Designing a helical minibinder against a YwqK family antitoxin

This site poses a mixed chemical problem. Its strands and loops display hydrophobic side chains right beside acids, lysines and exposed backbone, so a binder has to cover nonpolar surface while accommodating polar groups that would otherwise face water. The target is a YwqK family antitoxin from a Brumimicrobium toxin-antitoxin system, possibly just one domain of it, and the binder is an 88-residue minibinder.

Target sequence: MKKYLFLVLILMVFTACSEEEKPKRPEVKMEYRPLVTEDDNGKYMEWYPGHKQLKMTGRNNKNGERVGIWKYYSERGVELSITVYNNGLRDGHTVVKYPNGAVHYSGEYLNDEPIGVWKFYNEEGQLIDTKDYSNL

Starting design: MEEFIRELERVDNSPDISPALSLIVSLLMRIARRIQRDELSLDEIEFLIYELEEYKRQLRRKKEKEGVRLVRAGISILMEAYARKARQ

Backbone model:
């Protein structure tokens, strides 16, 4: 990682609208496409049957371990969860939703162990519980 | 959100705030204001979450406890903003 990554965040936020390249759709021309692919940079994509809807996407490191932000979708395209991984373990924040798109719970992991305060909601979006996993 | 901003202000007003912690507060305050103004896209929020998670790990390795605490709170605010915006 480069030094002063925090300062680089400030610059990136200010230049977001002048990004040199927008993500392009994958260059897929073949009639047959596998439901699970991973490119040379570890970009993982998994689709529901029929290739109409992305089911899960994220990035793997060189050892095949999950890193960074991983997202899971319903068949209707509702983002059902976003969870941060590092070296194959949940390490960072997570938000998990009900199928209707309302937040079910959110919290933080440290190496697959829950830490800090977790919030739990009902399907109407009301906070119904909290658990404090004081872990440091 | 208002609790987070008040906490940032409290830390910023501390008489012995380190320069490093002051920069963290300044960045997080700018992020918070952009969230309140709905100025961040889903992609920008996701990018900020990713970068702040890595920064948090760096701070944790250096045992910068107050920085870790503030960055954790900022990420939580970003995750909530992401969830609200993704539902729209």
């Amino acid at each position: 990682m480069k030094k002063y990554l925090f300062l680089v965040l400030i610059l990136m936020v200010f230049t977001a609208c002048s990004e040199e390249e927008k993500p392009k759709r994958p260059e897929v021309k073949m009639e047959y496409r596998p439901l699970v692919t991973e490119d040379d940079n570890g970009k993982y994509m998994e689709w529901y049957p029929g290739h109409k809807q992305l089911k899960m996407t994220g990035r793997n490191n060189k050892n095949g371990e999950r890193v960074g932000i991983w997202k899971y979708y319903s068949e209707r395209g509702v983002e059902l969860s976003i969870t941060v991984y590092n070296n194959g373990l949940r390490d960072g924040h997570t938000v998990v939703k009900y199928p209707n798109g309302a937040v079910h719970y959110s919290g933080e992991y440290l190496n697959d162990e829950p830490i800090g305060v977790w919030k739990f909601y009902n399907e109407e979006g009301q906070l119904i519980d909290t658990k404090d996993y004081s872990n440091l | 959100m208002e609790e987070f901003i008040r906490e940032l202000e409290r830390v910023d007003n501390s008489p012995d705030i380190s320069p490093a912690l002051s920069l963290i507060v300044s960045l997080l305050m700018r992020i918070a204001r952009r969230i309140q103004r709905d100025e961040l896209s889903l992609d920008e929020i996701e990018f900020l979450i990713y970068e702040l998670e890595e920064y948090k790990r760096q701070l944790r390795r250096k045992k910068e406890k107050e920085g870790v605490r503030l960055v954790r709170a900022g990420i939580s605010i970003l995750m909530e903003a992401y969830a609200r915006k993704a539902r729209q």

All structures and binding effects here are computed predictions, not experimental measurements. In the starting model, binder helices 3 and 4 supply most of the interface. Each candidate is made from the best design so far. Target residues are always labelled as such, and all others belong to the binder.

1. The F47->W, R57->A candidate is set against the starting design, and its predicted binding is far weaker. Both positions are on helix 3. F47 has no steady contact with the target, whereas R57 lies against target N86 and engages target D91 through a salt bridge and a hydrogen bond to its backbone. Alanine can form neither, which is the likelier reason that the model no longer places the binder reliably.

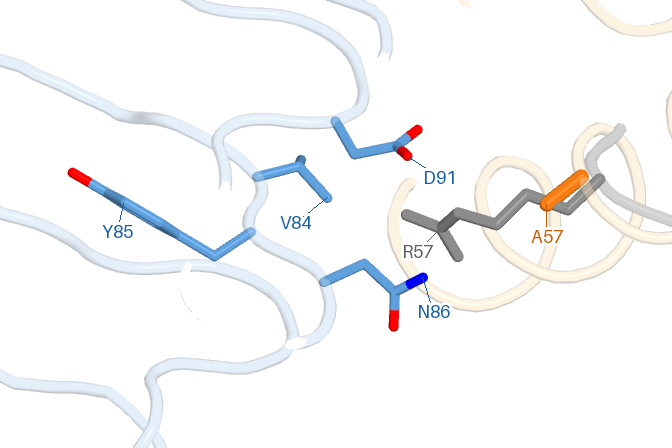
R57->A beside target N86 and D91, with the old side chain gray, the new one orange and target residues blue. Here and below, any dashes link polar atoms that lie close in one sampled model; a bond that most other predictions lack is treated as absent in the text.

2. Relative to the start, E53->N with R60->V is predicted to make a much poorer binder. On helix 3, E53 rests against target V84 and G92 and hydrogen bonds to the side chain and backbone of target H93, while R60 pairs with target E108. Asparagine may be too short for that network, and valine has no charge. No dependable complex emerges, and either edit could be responsible.

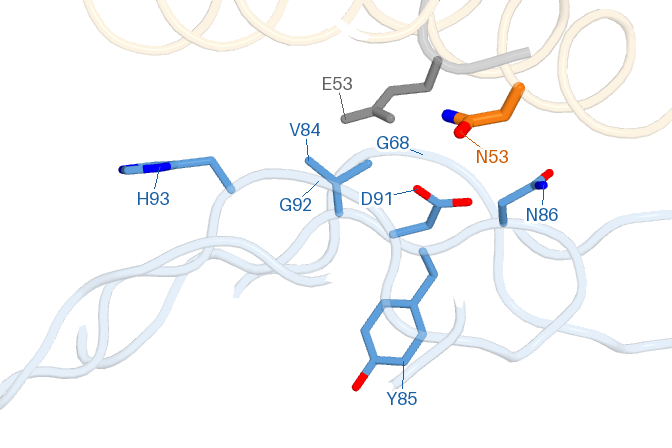
E53->N near target V84, G92 and H93.

3. The edits are L27->I, E53->H and R72->K, and the computed verdict is strongly destabilizing for binding. In the start, L27 on helix 2 touches target I10, and R72 on helix 4 meets target H93 and E108. The new contacts cannot be assigned with confidence. Histidine is the least conservative substitution, replacing the carboxylate at target H93 with a ring, so it is the first suspect.

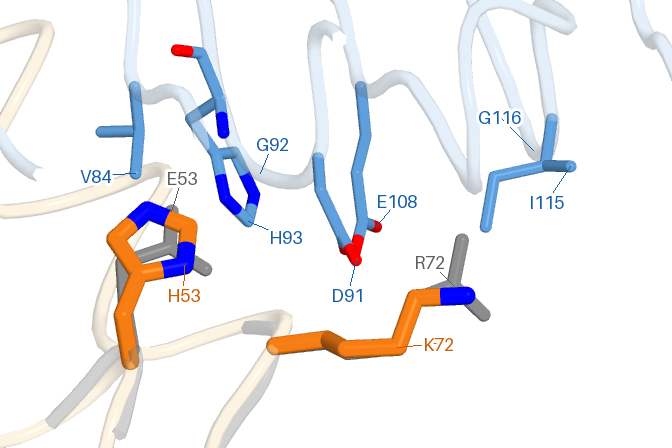
E53->H and R72->K with target G92, H93 and E108.

4. Set against the start, the Y50->M, E51->F, R72->T candidate is about equal in predicted binding. The binder shifts, and position 50 on helix 3 trades target G68 for target I69. Position 51 makes no lasting contact either way. T72 only grazes target H93 and E108, so the arginine's salt bridge appears dispensable here, unless the other edits compensate. None of these edits is carried forward.

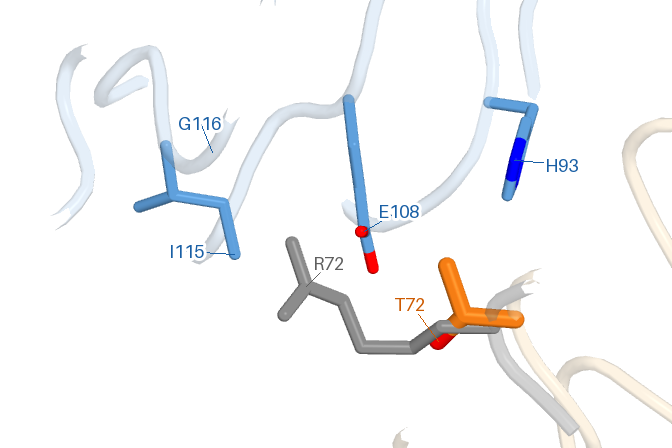
R72->T beside target H93 and E108.

5. Together, L23->R, I24->L and R57->V make a far poorer predicted binder than the start. On helix 2, L23 only brushes target L7 and I24 has no regular partner. Valine at 57 cannot reproduce the charge pairing with target D91. The binding mode becomes uncertain, as in candidate 1, and the shared loss of R57 is a plausible cause.

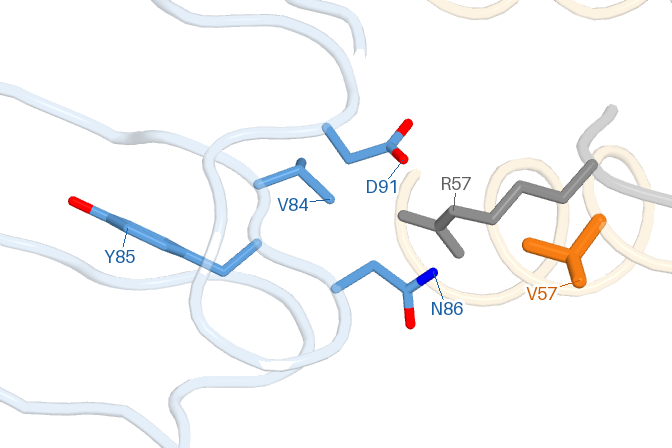
R57->V near target N86 and D91.

6. For K56->A, R60->H and M79->E, the modelled verdict is a large loss of binding. K56 and R60 on helix 3 both form salt bridges with target E108, and M79 on helix 4 lies across target I82, H93, T94 and V95. The candidate has no reliable bound structure. Removing positive charge near an acid and putting a carboxylate on a partly hydrophobic patch could each be costly.

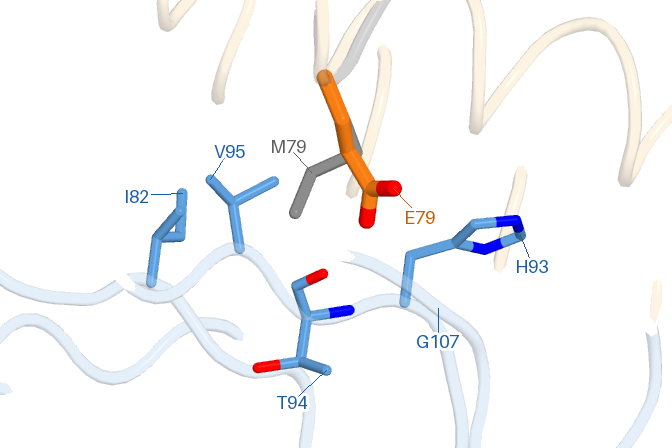
M79->E with target I82, H93, T94 and V95.

7. The L27->F, R34->Q, A83->Y candidate is compared with the start, and its predicted binding is weaker. On helix 4, A83 hardly reaches target K97, while tyrosine covers target I82, V95 and K97. However, the binder moves and position 27 loses target I10. Position 34 on helix 2 has no steady partner before or after. Added contact in one place evidently need not improve the whole interface.

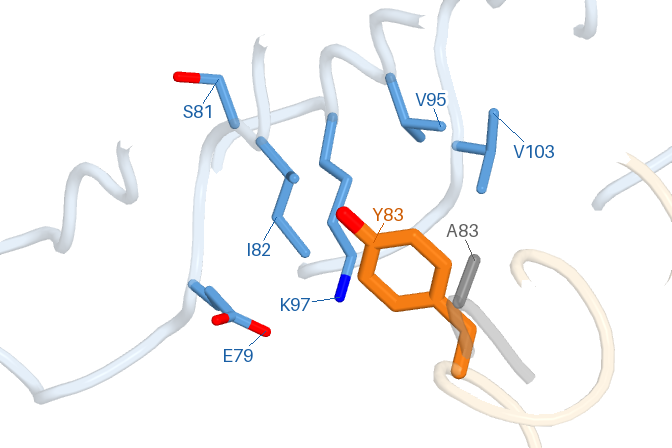
A83->Y beside target I82, V95 and K97.

8. Relative to the start, E51->M, E54->Y and M79->N give a binder expected to be much weaker. Neither helix 3 glutamate holds on to the target, which directs suspicion to M79. Asparagine is shorter and more polar than methionine and probably covers target I82 and V95 poorly, though the complex is too uncertain to show this.

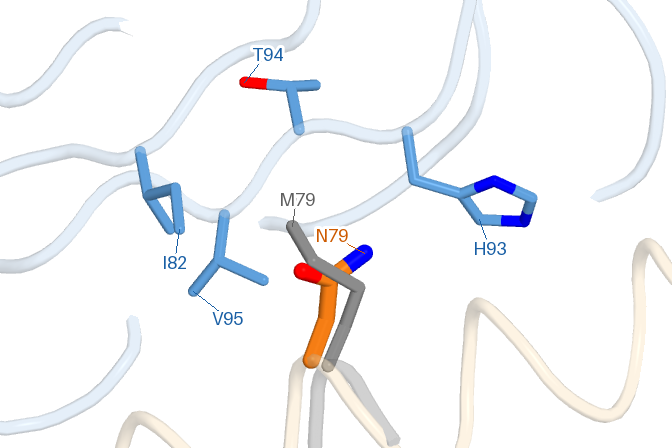
M79->N near target I82, H93, T94 and V95.

9. The edits I49->Q and E53->M are computed to be strongly destabilizing for binding. I49 on helix 3 originally makes a hydrophobic contact with target I69, for which glutamine is less suited. Methionine at 53 removes a possible repulsion from target E108 but gives up the carboxylate that bonds to target H93. No trustworthy placement results, and the two effects cannot be separated.

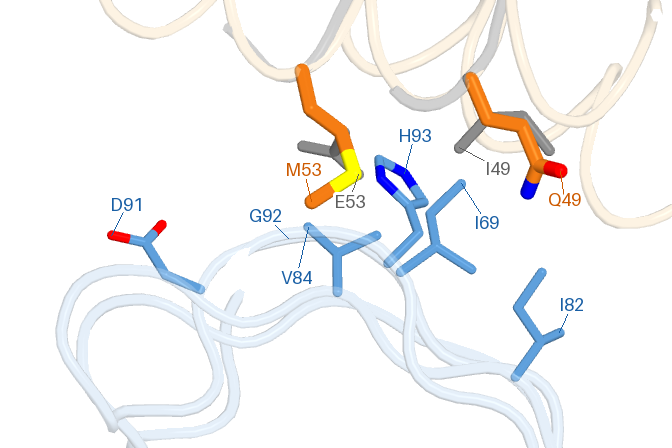
E53->M and I49->Q with target I69, V84 and H93.

10. Set against the start, the Y50->L, E53->N candidate shows far inferior predicted binding. Y50 originally leans on target G68, and the new interface is unresolved. Since candidate 4 tolerates losing that tyrosine, while every replacement of E53 so far accompanies a large drop, disrupted hydrogen bonding to target H93 is the better explanation.

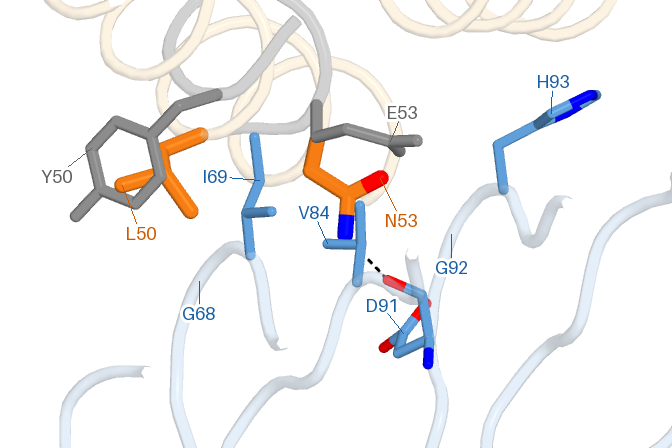
E53->N and Y50->L with target G68, G92 and H93.

11. The pair L27->I and R57->K makes a much poorer binder than the start in the model. Both edits look mild, yet the binder finds no well-defined position. Lysine keeps the charge but lacks arginine's flat, multiply hydrogen-bonding head, which may matter at target N86 and D91. L27->I also appears in candidate 3, so a cost at target I10 or within helix 2 remains possible.

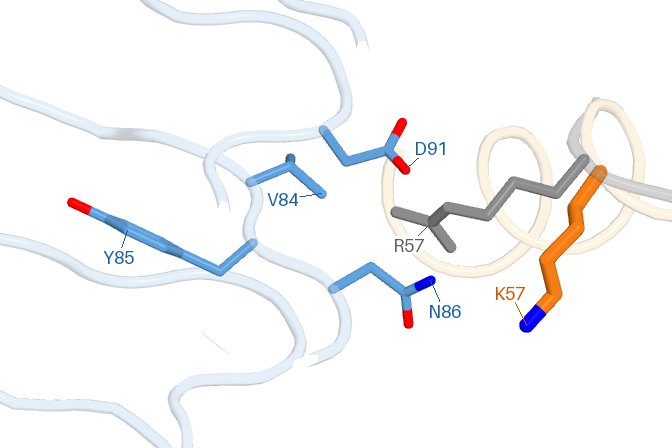
R57->K beside target N86 and D91.

12. The edits are R30->H and E80->M, and the predicted verdict is strongly stabilizing for binding. Position 30 on helix 2 has no steady target contact in either form. E80 on helix 4 has none either, but methionine settles against target V103 and Y121, nonpolar surface that probably suits it better than a carboxylate. The binder also shifts, so that the A83 backbone hydrogen bonds to target K97 and R87 reaches target G101. Both edits are carried forward in the best design so far.

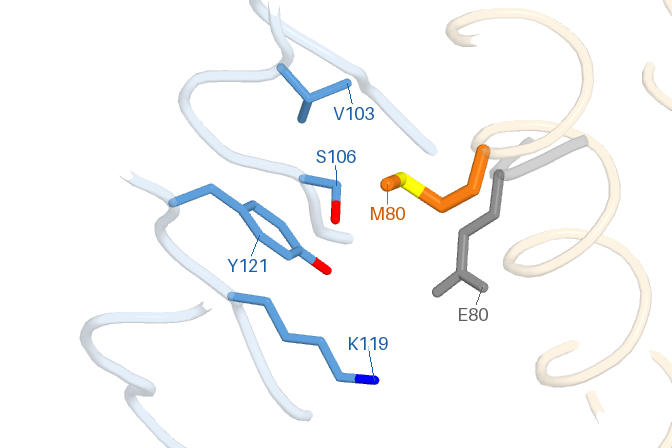
E80->M near target V103 and Y121.

13. The E51->D, Y82->F candidate is set against this new best design so far, and its predicted binding is far weaker. Y82 on helix 4 touches target E79 and I82 and hydrogen bonds to that glutamate. Phenylalanine lacks the hydroxyl and loses target E79 altogether, lying against target K71 and I82. That seems more consequential than position 51 losing a glancing contact with target V13, although aspartate is also a poorer helix former.

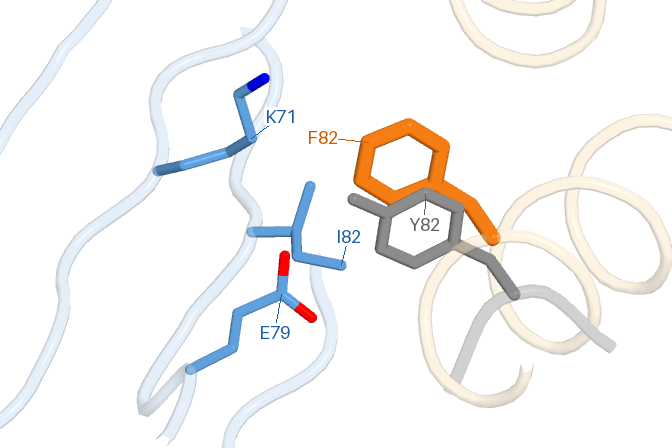
Y82->F with target K71, E79 and I82.

14. Relative to the best design so far, L48->Q with I75->K is predicted to weaken binding greatly. I75 on helix 4 sits against target H93, where a long, charged lysine may fit badly. L48 on helix 3 has no steady target contact, but glutamine there could disturb the binder's own packing. The model offers no credible complex to distinguish these explanations.

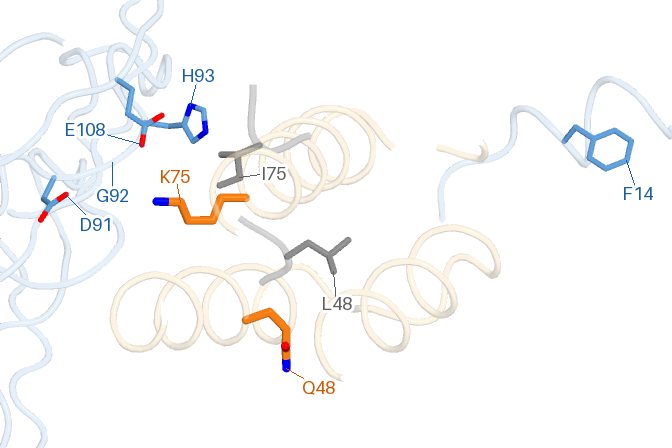
I75->K and L48->Q with target F14, G92 and H93.

15. For R57->D, R72->Q and I75->V, the computed verdict is a severe loss of binding. Aspartate puts a negative charge where arginine pairs with target D91, glutamine cannot form the salt bridge to target E108, and valine offers less surface to target H93. The new arrangement is uncertain, but the charge reversal is a likely contributor given the other R57 candidates.

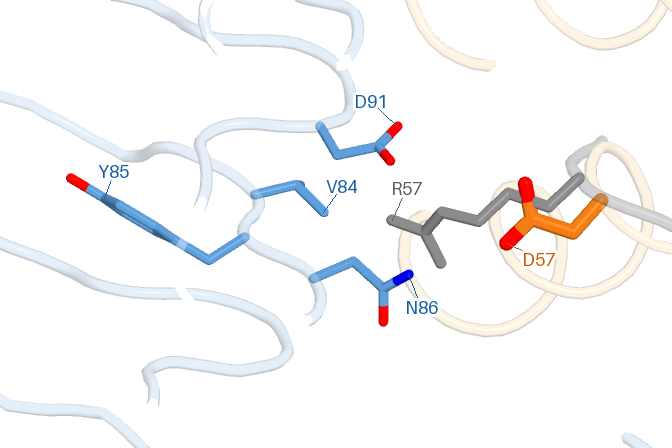
R57->D near target N86 and D91.

16. Compared with the best design so far, the L23->I, Y50->I, A83->D candidate is indistinguishable in predicted binding. I23 has no steady partner, I50 touches target I69 as well as G68, and D83 replaces a backbone hydrogen bond to target K97 with a salt bridge. As the binder shifts, R57, R60 and S76 gain contacts with target D91, L110 and H93, respectively. Meanwhile M79 loses target T94 and V95, and M80 loses target V103. The gains and losses may cancel, and the edits are not kept.

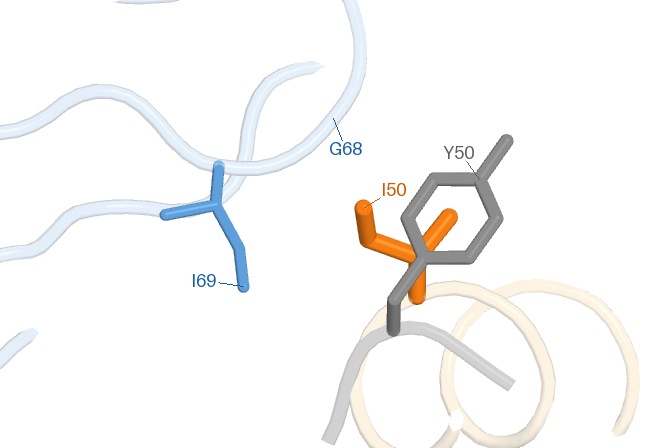
Y50->I beside target G68 and I69.

17. Together, Q36->E, D43->E and M80->E make a far poorer predicted binder than the best design so far. Positions 36 on helix 2 and 43 on helix 3 make no lasting target contact before or after. Restoring glutamate at 80 removes the packing against target V103 and Y121, and the repositioned binder loses the contacts of A83 with target K97 and R87 with target A102. This mirrors candidate 12 and supports a role for M80, though neither candidate changes it alone.

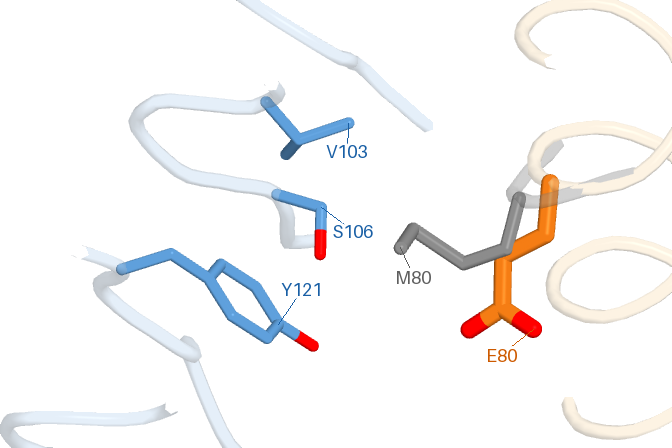
M80->E with target V103, S106 and Y121.

18. The edits are L48->F, Y82->W and R87->Y, and the modelled verdict is stabilizing for binding. Tryptophan gives up the hydrogen bond to target E79 but still lies against target E79 and I82, and extends to target S81 and K97. At the end of helix 4, position 87 moves from target G101 and A102 to target N100 and G101, hydrogen bonding to that asparagine's backbone. Position 48 stays off the interface. Elsewhere, S76 bonds to target H93 and A86 meets target E79, while M79 loses target T94, M80 loses target V103, and E46 approaches the like charge of target E79. Broader aromatic coverage plausibly outweighs these costs. All three edits are carried forward.

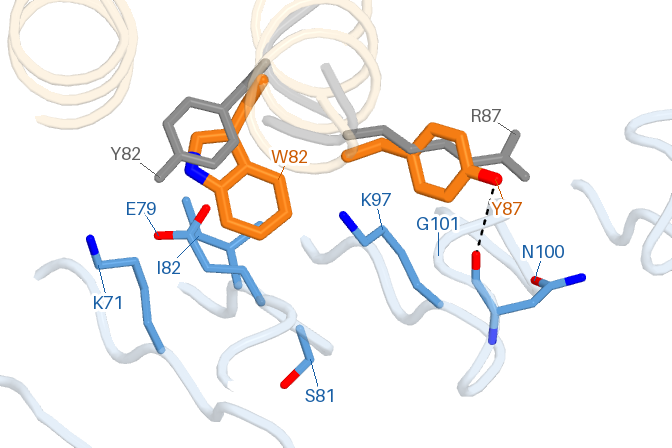
Y82->W and R87->Y with target E79, S81, I82, K97, N100 and G101.

19. The K63->G, W82->Y, Y87->R candidate is set against the best design so far, and its predicted binding is weaker. Y82 recovers its hydrogen bond to target E79 but loses target S81 and K97, and R87 gives up target N100. The methionines regain target T94 and V103, while E46 and R72 lose packing against target K71 and H93, respectively. Because F48 stays, the result points to the aromatic pair as the source of the previous gain. It does not separate the two, and glycine at 63, a loop position without steady target contact, may have its own cost.

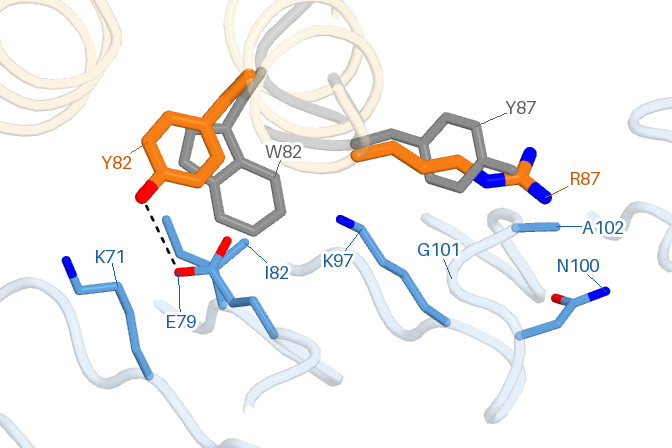
W82->Y and Y87->R with target E79, I82, K97, N100 and G101.

The best design overall is candidate 18, which carries R30->H, L48->F, E80->M, Y82->W and R87->Y. It is predicted to bind far better than the start, and its interface is modelled with confidence.

Final design: MEEFIRELERVDNSPDISPALSLIVSLLMHIARRIQRDELSLDEIEFFIYELEEYKRQLRRKKEKEGVRLVRAGISILMMAWARKAYQ

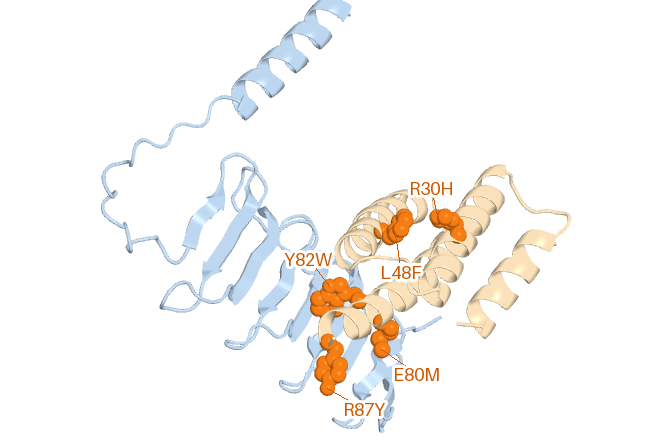
The whole final complex, with the target pale blue, the binder pale orange and side chains that differ from the start as orange spheres.

So what does this target want? On helix 3, the predictions favor glutamate at 53 to hydrogen bond with target H93, and arginine at 57 to pair with target D91. Every candidate that replaces either, even with lysine at 57, has far weaker predicted binding, although always alongside other edits. Around them, the favored design keeps I49 against target I69, E46 paired with target K71, and positive charges at 56 and 60 facing target E108. Positions 50 and 72 look more forgiving.

On helix 4, the predictions favor nonpolar and aromatic side chains: I75 against target H93, M79 over target I82 and V95, W82 spanning target E79, S81, I82 and K97, and Y87 at the loop containing target N100. They also favor methionine over glutamate at 80. M80 is not among the steady contacts of the final model, so removing the acid may matter as much as adding packing. H30 and F48 come along without evidence of a benefit of their own. The changes to avoid, on these predictions, are replacing E53 or R57, putting charged or polar residues at 75 or 79, returning glutamate to 80, and trimming position 82 to phenylalanine.